The target is XamI, a restriction endonuclease from Actinomycetes, though this sequence may cover only one domain.

Target: MLGSRKADIVVGLWDDRVLAIECKVSNSKVNSVKRIKNDAAVKARSWIQEFGTQLIVPAAVISGVFHPPNLLSAQADGLTIWWAHDLDQMVDWIRRTGG

Starting nanobody: QVQLQESGGGLVQAGGSLRLSCAASGGTSSLQLMAWFRQAPGKAREFAAGISRNGGFIDYEDSVKGRFTISRDNAKNTMYLQMNSLKPEDTAVYYCAANRRGEITTIGDPSSWKYWGKGTQVTVSS

In silico complex, binder last:
């Protein structure tokens, strides 16, 4: 159900891509694998295969405890990652798509 | 001012088809995301389908997926909803909604959508 999922946040960008944001919270390194590697990164790979990088930017906003190699692996799969306590960087990124 | 005007609603028998239109005017080049919501009698307004300006992002509520097709003609500033295989539970007022570039949108939350049309009634009889 679209309206019940936290991953249903989107921003239409000035370069005509859509930023699709999932919010992920983890309290352990084990949950970090599930929430980033097995969920968000898998979805990012699927969207890139279906739509390509010219149409969608898969992203996660994360909070809590994450194992750094899992974050690097997810980024290699095409997931853009921002920390919840540093969302100014996300806002700046969004605005830069307007040139 | 951005204005949205729906048309194409009406009465149709179950199994039939309708095509809704939403014409946008007033600063329309900034409308990146557009959507159809619907509100059945006594129910909350709910997301049905959404589309980005270039058509690269398209999303459907599960109950309409495979039966409804959203599309957009940017030269005419018009969004469409082709509704096939209509069922009585599709009976609702259908609303056009839109957001500008940079607007943070929770797709299923009507309060996150800034611009709305007045709605068009669709009634599906058995």
């Amino acid at each position: 159900m679209l309206g019940s999922r936290k991953a249903d946040i989107v921003v239409g960008l000035w370069d005509d891509r859509v930023l699709a944001i999932e919010c992920k919270v983890s309290n352990s390194k084990v949950n970090s694998v599930k929430r980033i590697k097995n969920d968000a990164a898998v979805k990012a790979r699927s969207w890139i295969q279906e739509f390509g990088t010219q149409l969608i930017v898969p992203a996660a906003v994360i909070s809590g405890v994450f194992h750094p190699p899992n974050l690097l692996s997810a980024q290699a799969d095409g997931l853009t990652i921002w920390w919840a306590h540093d969302l100014d960087q996300m806002v700046d990124w969004i605005r830069r798509t307007g040139g | 001012q951005v204005q949205l005007q729906e048309s194409g609603g009406g009465l149709v028998q179950a199994g039939g088809s309708l095509r809704l239109s939403c014409a946008a005017s007033g600063g329309t080049s900034s409308l990146q995301l557009m959507a159809w919501f619907r509100q059945a009698p006594g129910k909350a307004r709910e997301f049905a389908a959404g589309i980005s300006r270039n058509g690269g992002f398209i999303d459907y509520e599960d109950s309409v997926k495979g039966r409804f097709t959203i599309s957009r003609d940017n030269a005419k500033n018009t969004m469409y909803l082709q509704m096939n295989s209509l069922k009585p539970e599709d009976t609702a007022v259908y609303y056009c909604a839109a957001n500008r570039r940079g607007e943070i949108t929770t797709i299923g939350d009507p309060s996150s959508w800034k611009y709305w049309g007045k709605g068009t009634q669709v009634t599906v009889s058995s």

The site comprises target strand residues D8–L13, D16–V18, A20 and I56, helix residues W47, F51, V91 and I94, and loop residues S4–A7, W14 and L55. Numbering runs sequentially along each chain, not by an antibody scheme. All structures and binding effects here are a prediction model's plausible guesses, not measurements.

Each step is compared with the reference, the best design so far. Substitutions always refer to the binder.

What does G56I/T105F do, where G56 in CDR2 grazes target F51 and L55, and T105 in CDR3 lies against target V10 with a backbone hydrogen bond? The result is a large predicted loss. No reliable pose emerges, so neither bulkier side chain can be singled out.

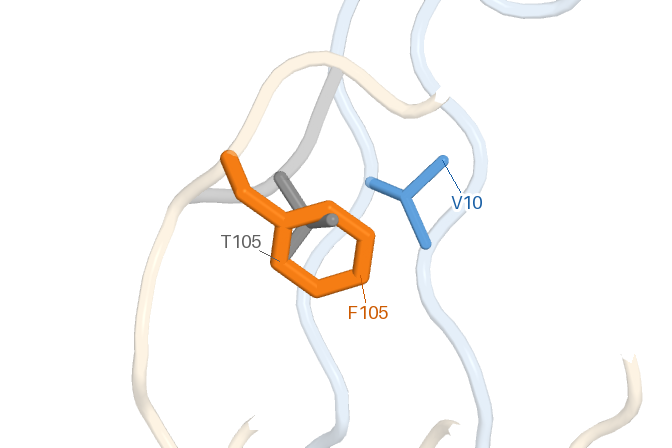
T105F beside target V10, with the old side chain gray, the new one orange and target residues blue. Throughout, dashed lines are the polar contacts of just the one model drawn; the text follows the consensus of the predictions, so the two can differ.

How does F57L/T105R fare, changing T105 along with a CDR2 ring that rests on target V10 and V18? It gives a large predicted loss. The model cannot place the binder with confidence, leaving no contacts to interpret.

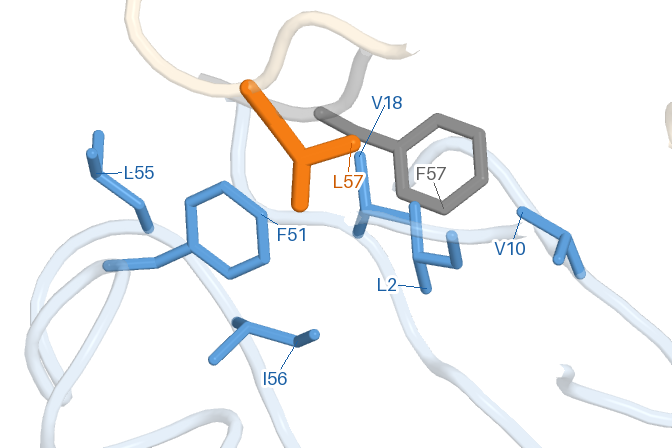
F57L near target V10, V18 and F51.

What about Q32S, in CDR1, where glutamine touches target G12 and hydrogen-bonds to the backbone of L13 and R17? This is a predicted gain, and it joins the reference. Serine gives up those bonds and only brushes G12. The contacts do not explain the benefit.

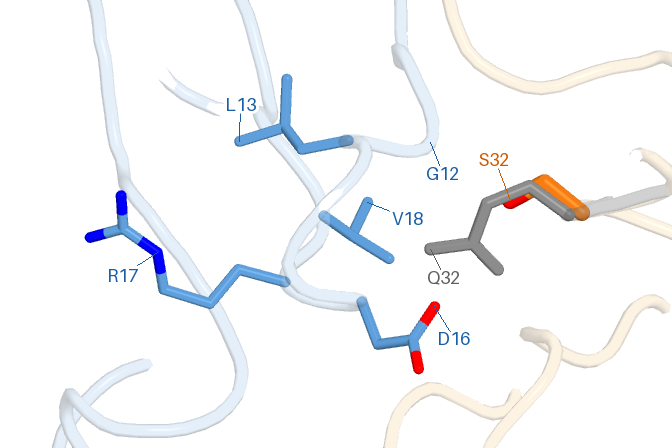
Q32S near target G12, L13 and R17.

What does F57L do alone, replacing the ring over target V10 and V18? Predicted binding is about unchanged. Leucine keeps both contacts and adds target L2, so a nonaromatic hydrophobe seems sufficient. This casts suspicion on T105R in the earlier pair, although the reference has since changed.

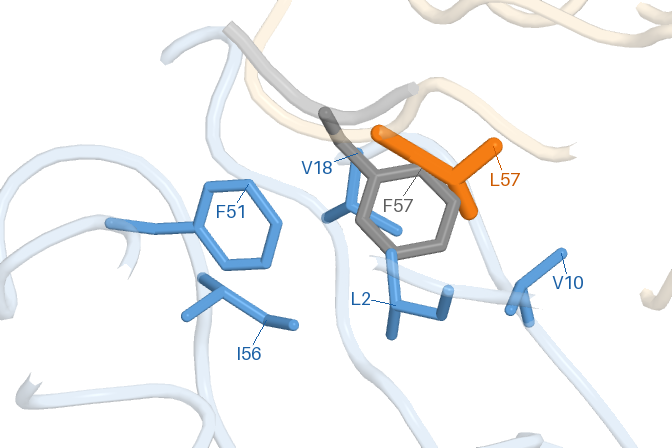
F57L among target L2, V10 and V18.

How does G102P fare in CDR3, where glycine shares a backbone hydrogen bond with target G12? The prediction is a draw. Proline, which has no backbone NH, loses the bond but meets target W14 and I94, perhaps in compensation. Binder R101 gains contact with G12, while T105 stops leaning on V10.

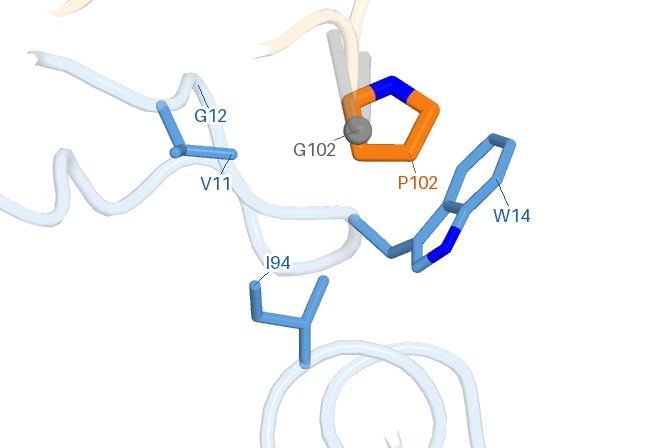
G102P near target G12, W14 and I94.

What follows from G56E, at the glycine skimming target F51 and L55? There is little predicted change. Glutamate rests against L55, and binder F57 reaches target L2. The flexible side chain may offer its carbons to this hydrophobic patch while holding its charge clear.

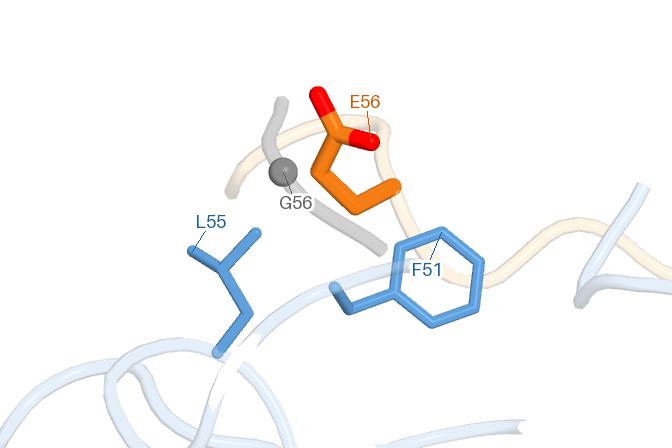
G56E beside target F51 and L55.

And G56A, at the same lightly touching glycine? A predicted gain carries it into the reference. Alanine nestles against target F51, L55 and I56, and its backbone hydrogen-bonds to W47. Binder I104 picks up target I94, though F57 leaves V18 and T105 stops leaning on V10. A methyl group probably fills a small hydrophobic hollow.

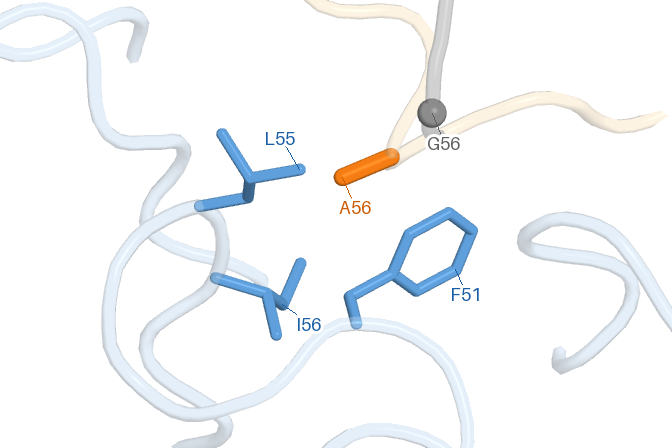
G56A near target F51, L55 and I56, with the old binder laid onto the new pose.

What happens with R101S in CDR3, where arginine touches target G12 and W14 and forms a salt bridge with D16? Predicted binding holds steady. Serine retains only W14, while binder S32 settles against G12. The salt bridge apparently adds little, as is common for ion pairs exposed to water.

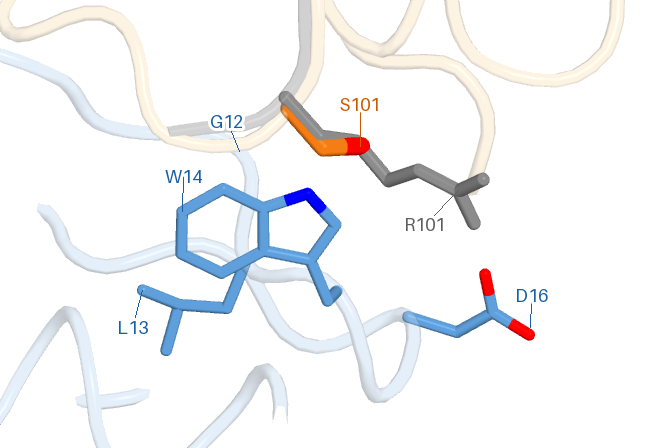
R101S near target G12, W14 and D16.

What comes of I107T in CDR3, where isoleucine contacts target V10 and bonds backbone to backbone with D8? The predicted effect is neutral. Threonine preserves both interactions and adds a hydrogen bond to the backbone of target A7. Its similar branched shape may be what suits this strand.

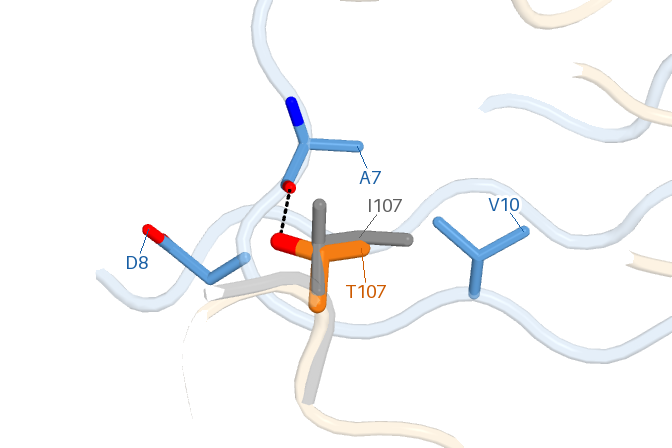
I107T beside target A7, D8 and V10.

How about G102T/I104L, at the glycine bonded to target G12 and the CDR3 isoleucine against V11 and I94? Together they bring a predicted loss. T102 keeps the bond and touches target W14 and I94, while L104 trades I94 for I9. Binder R101 gains a bond to target L13, but the A56 bond to W47 and the I107 bond to D8 disappear. Either substitution could be shifting the fit.

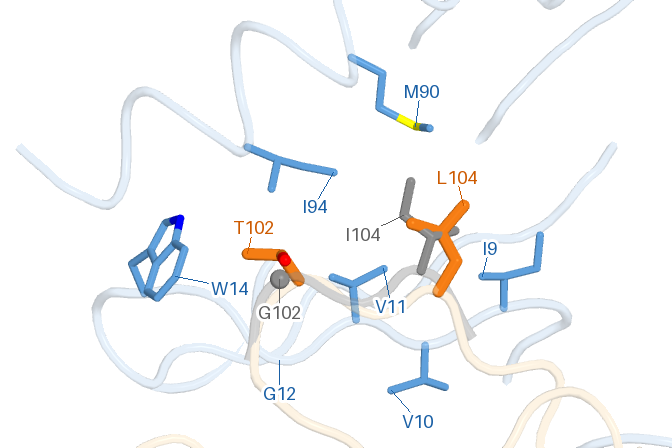
G102T/I104L near target I9, V11, G12, W14 and I94.

What does G102M/T105K do to residues whose backbones pair with target G12 and V10? The predicted loss is large. Both bonds survive, and methionine reaches target L13, W14 and I94, but binder I107 comes away from V10. Long side chains may crowd the paired strands, though their effects cannot be separated.

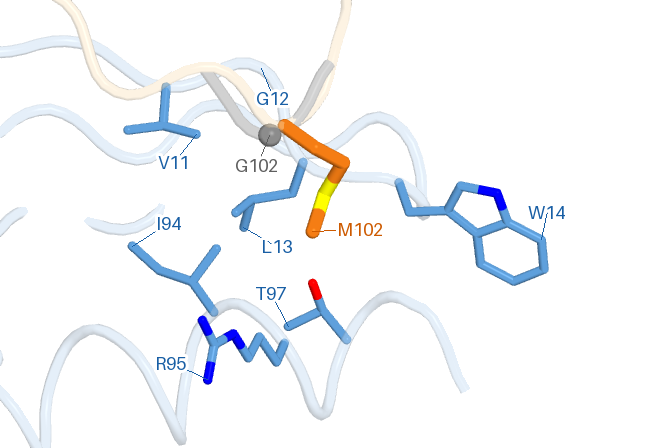
G102M near target G12, L13, W14 and I94.

What about G102W alone, again at the partner of target G12? A large predicted loss follows. Tryptophan keeps the bond and contacts target W14, R95 and G98, while binder I104 loses I94. Since compact proline is tolerated, bulk is the likely problem.

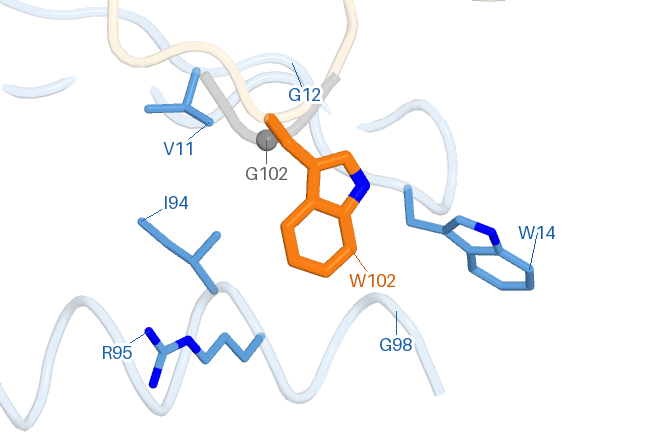
G102W near target W14, I94, R95 and G98.

How does R101S/I104L fare, replacing the arginine paired with target D16 and the isoleucine touching V11 and I94? It is a predicted loss. S101 keeps W14, and leucine again swaps I94 for I9. Binder R53 now pairs with D16, but A56 loses target W47 and I56. R101S alone is neutral, so leucine's different branching is the likelier cause.

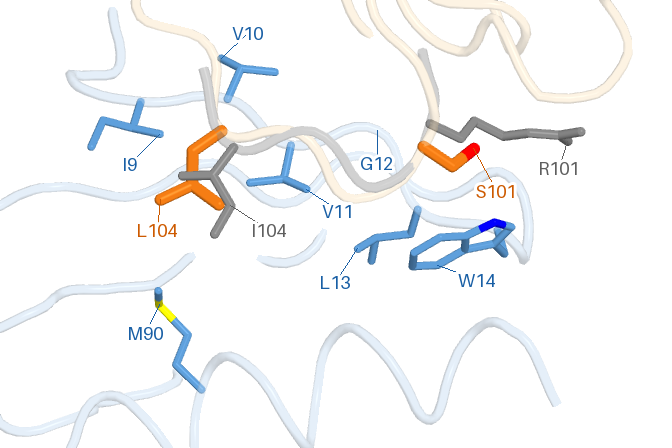
R101S/I104L near target I9, V11 and W14.

What results from F57Y/I104V, where phenylalanine lies on target V10 and isoleucine on V11 and I94? The pair makes no real predicted difference. Tyrosine keeps V10, and valine keeps V11 without reaching I94. Valine branches next to the backbone, as isoleucine does, which may matter more than the I94 contact.

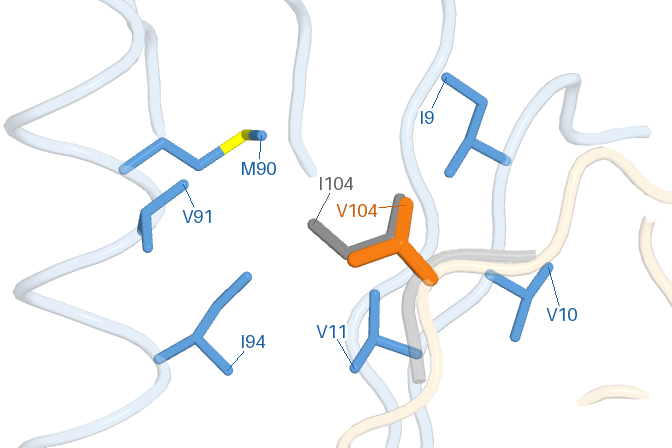
I104V near target V11 and I94.

What does L33N/R101S do, changing a CDR1 leucine on target V10 and the arginine that meets G12, W14 and D16? The outcome is a predicted gain, and both substitutions enter the reference. N33 still touches V10 and S101 touches W14, while binder F57 gains target A7, V18 and W47. With R101S neutral alone, L33N or the combination seems responsible, perhaps by letting CDR2 settle closer.

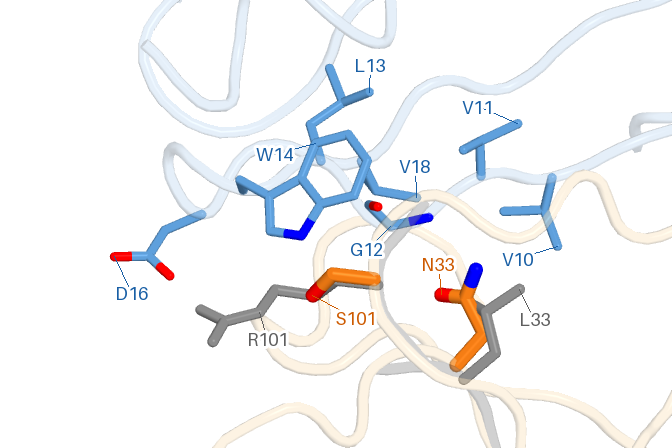
L33N/R101S near target V10, W14 and D16.

And A56D, where alanine sits against target F51, L55 and I56 and bonds to W47? This produces a large predicted loss. Aspartate retains only L55. Although binder R53 pairs with target D16, N54 loses its bond there, N33 leaves V10 and S52 leaves V18. Shorter than glutamate, aspartate may be unable to keep its charge away from the hydrophobic patch.

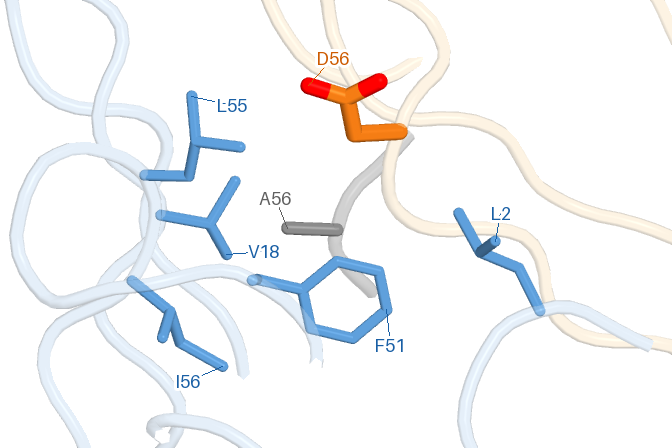
A56D near target F51, L55 and I56.

The best design overall carries Q32S/L33N/G56A/R101S, a large predicted gain over the start, with a confidently modelled interface.

Final nanobody: QVQLQESGGGLVQAGGSLRLSCAASGGTSSLSNMAWFRQAPGKAREFAAGISRNGAFIDYEDSVKGRFTISRDNAKNTMYLQMNSLKPEDTAVYYCAANRSGEITTIGDPSSWKYWGKGTQVTVSS

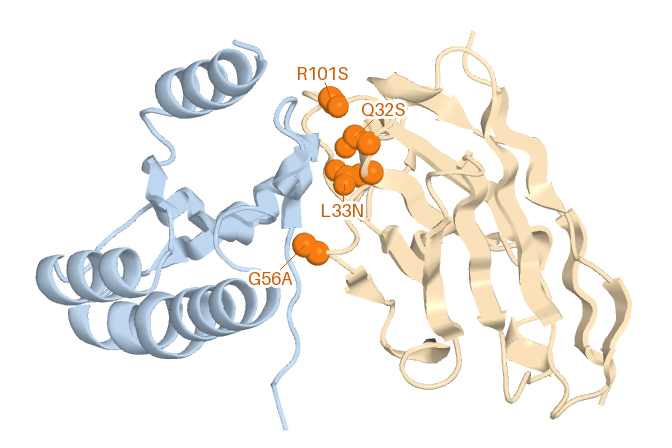
The final complex, with the target pale blue, the binder pale orange and side chains that differ from the start as orange spheres.

What does this target want from a binder? The predictions favor a CDR3 running along the target strand, with binder G102, T105 and I107 pairing backbones with G12, V10 and D8. Position 102 is best kept compact, avoiding tryptophan. Position 104 suits isoleucine or valine against target V11, rather than leucine, and 107 accepts isoleucine or threonine. Threonine is the safest choice at 105, since every paired change there brings a large predicted loss.

In CDR2, the predictions favor alanine at 56 against target F51, L55 and I56, avoiding aspartate, and a hydrophobic side chain at 57 over V10. Binder S52 and N54 support this loop by meeting target V18, D16 and L55. Small polar residues suit binder positions 32, 33 and 101, and the salt bridge from 101 to target D16 appears dispensable.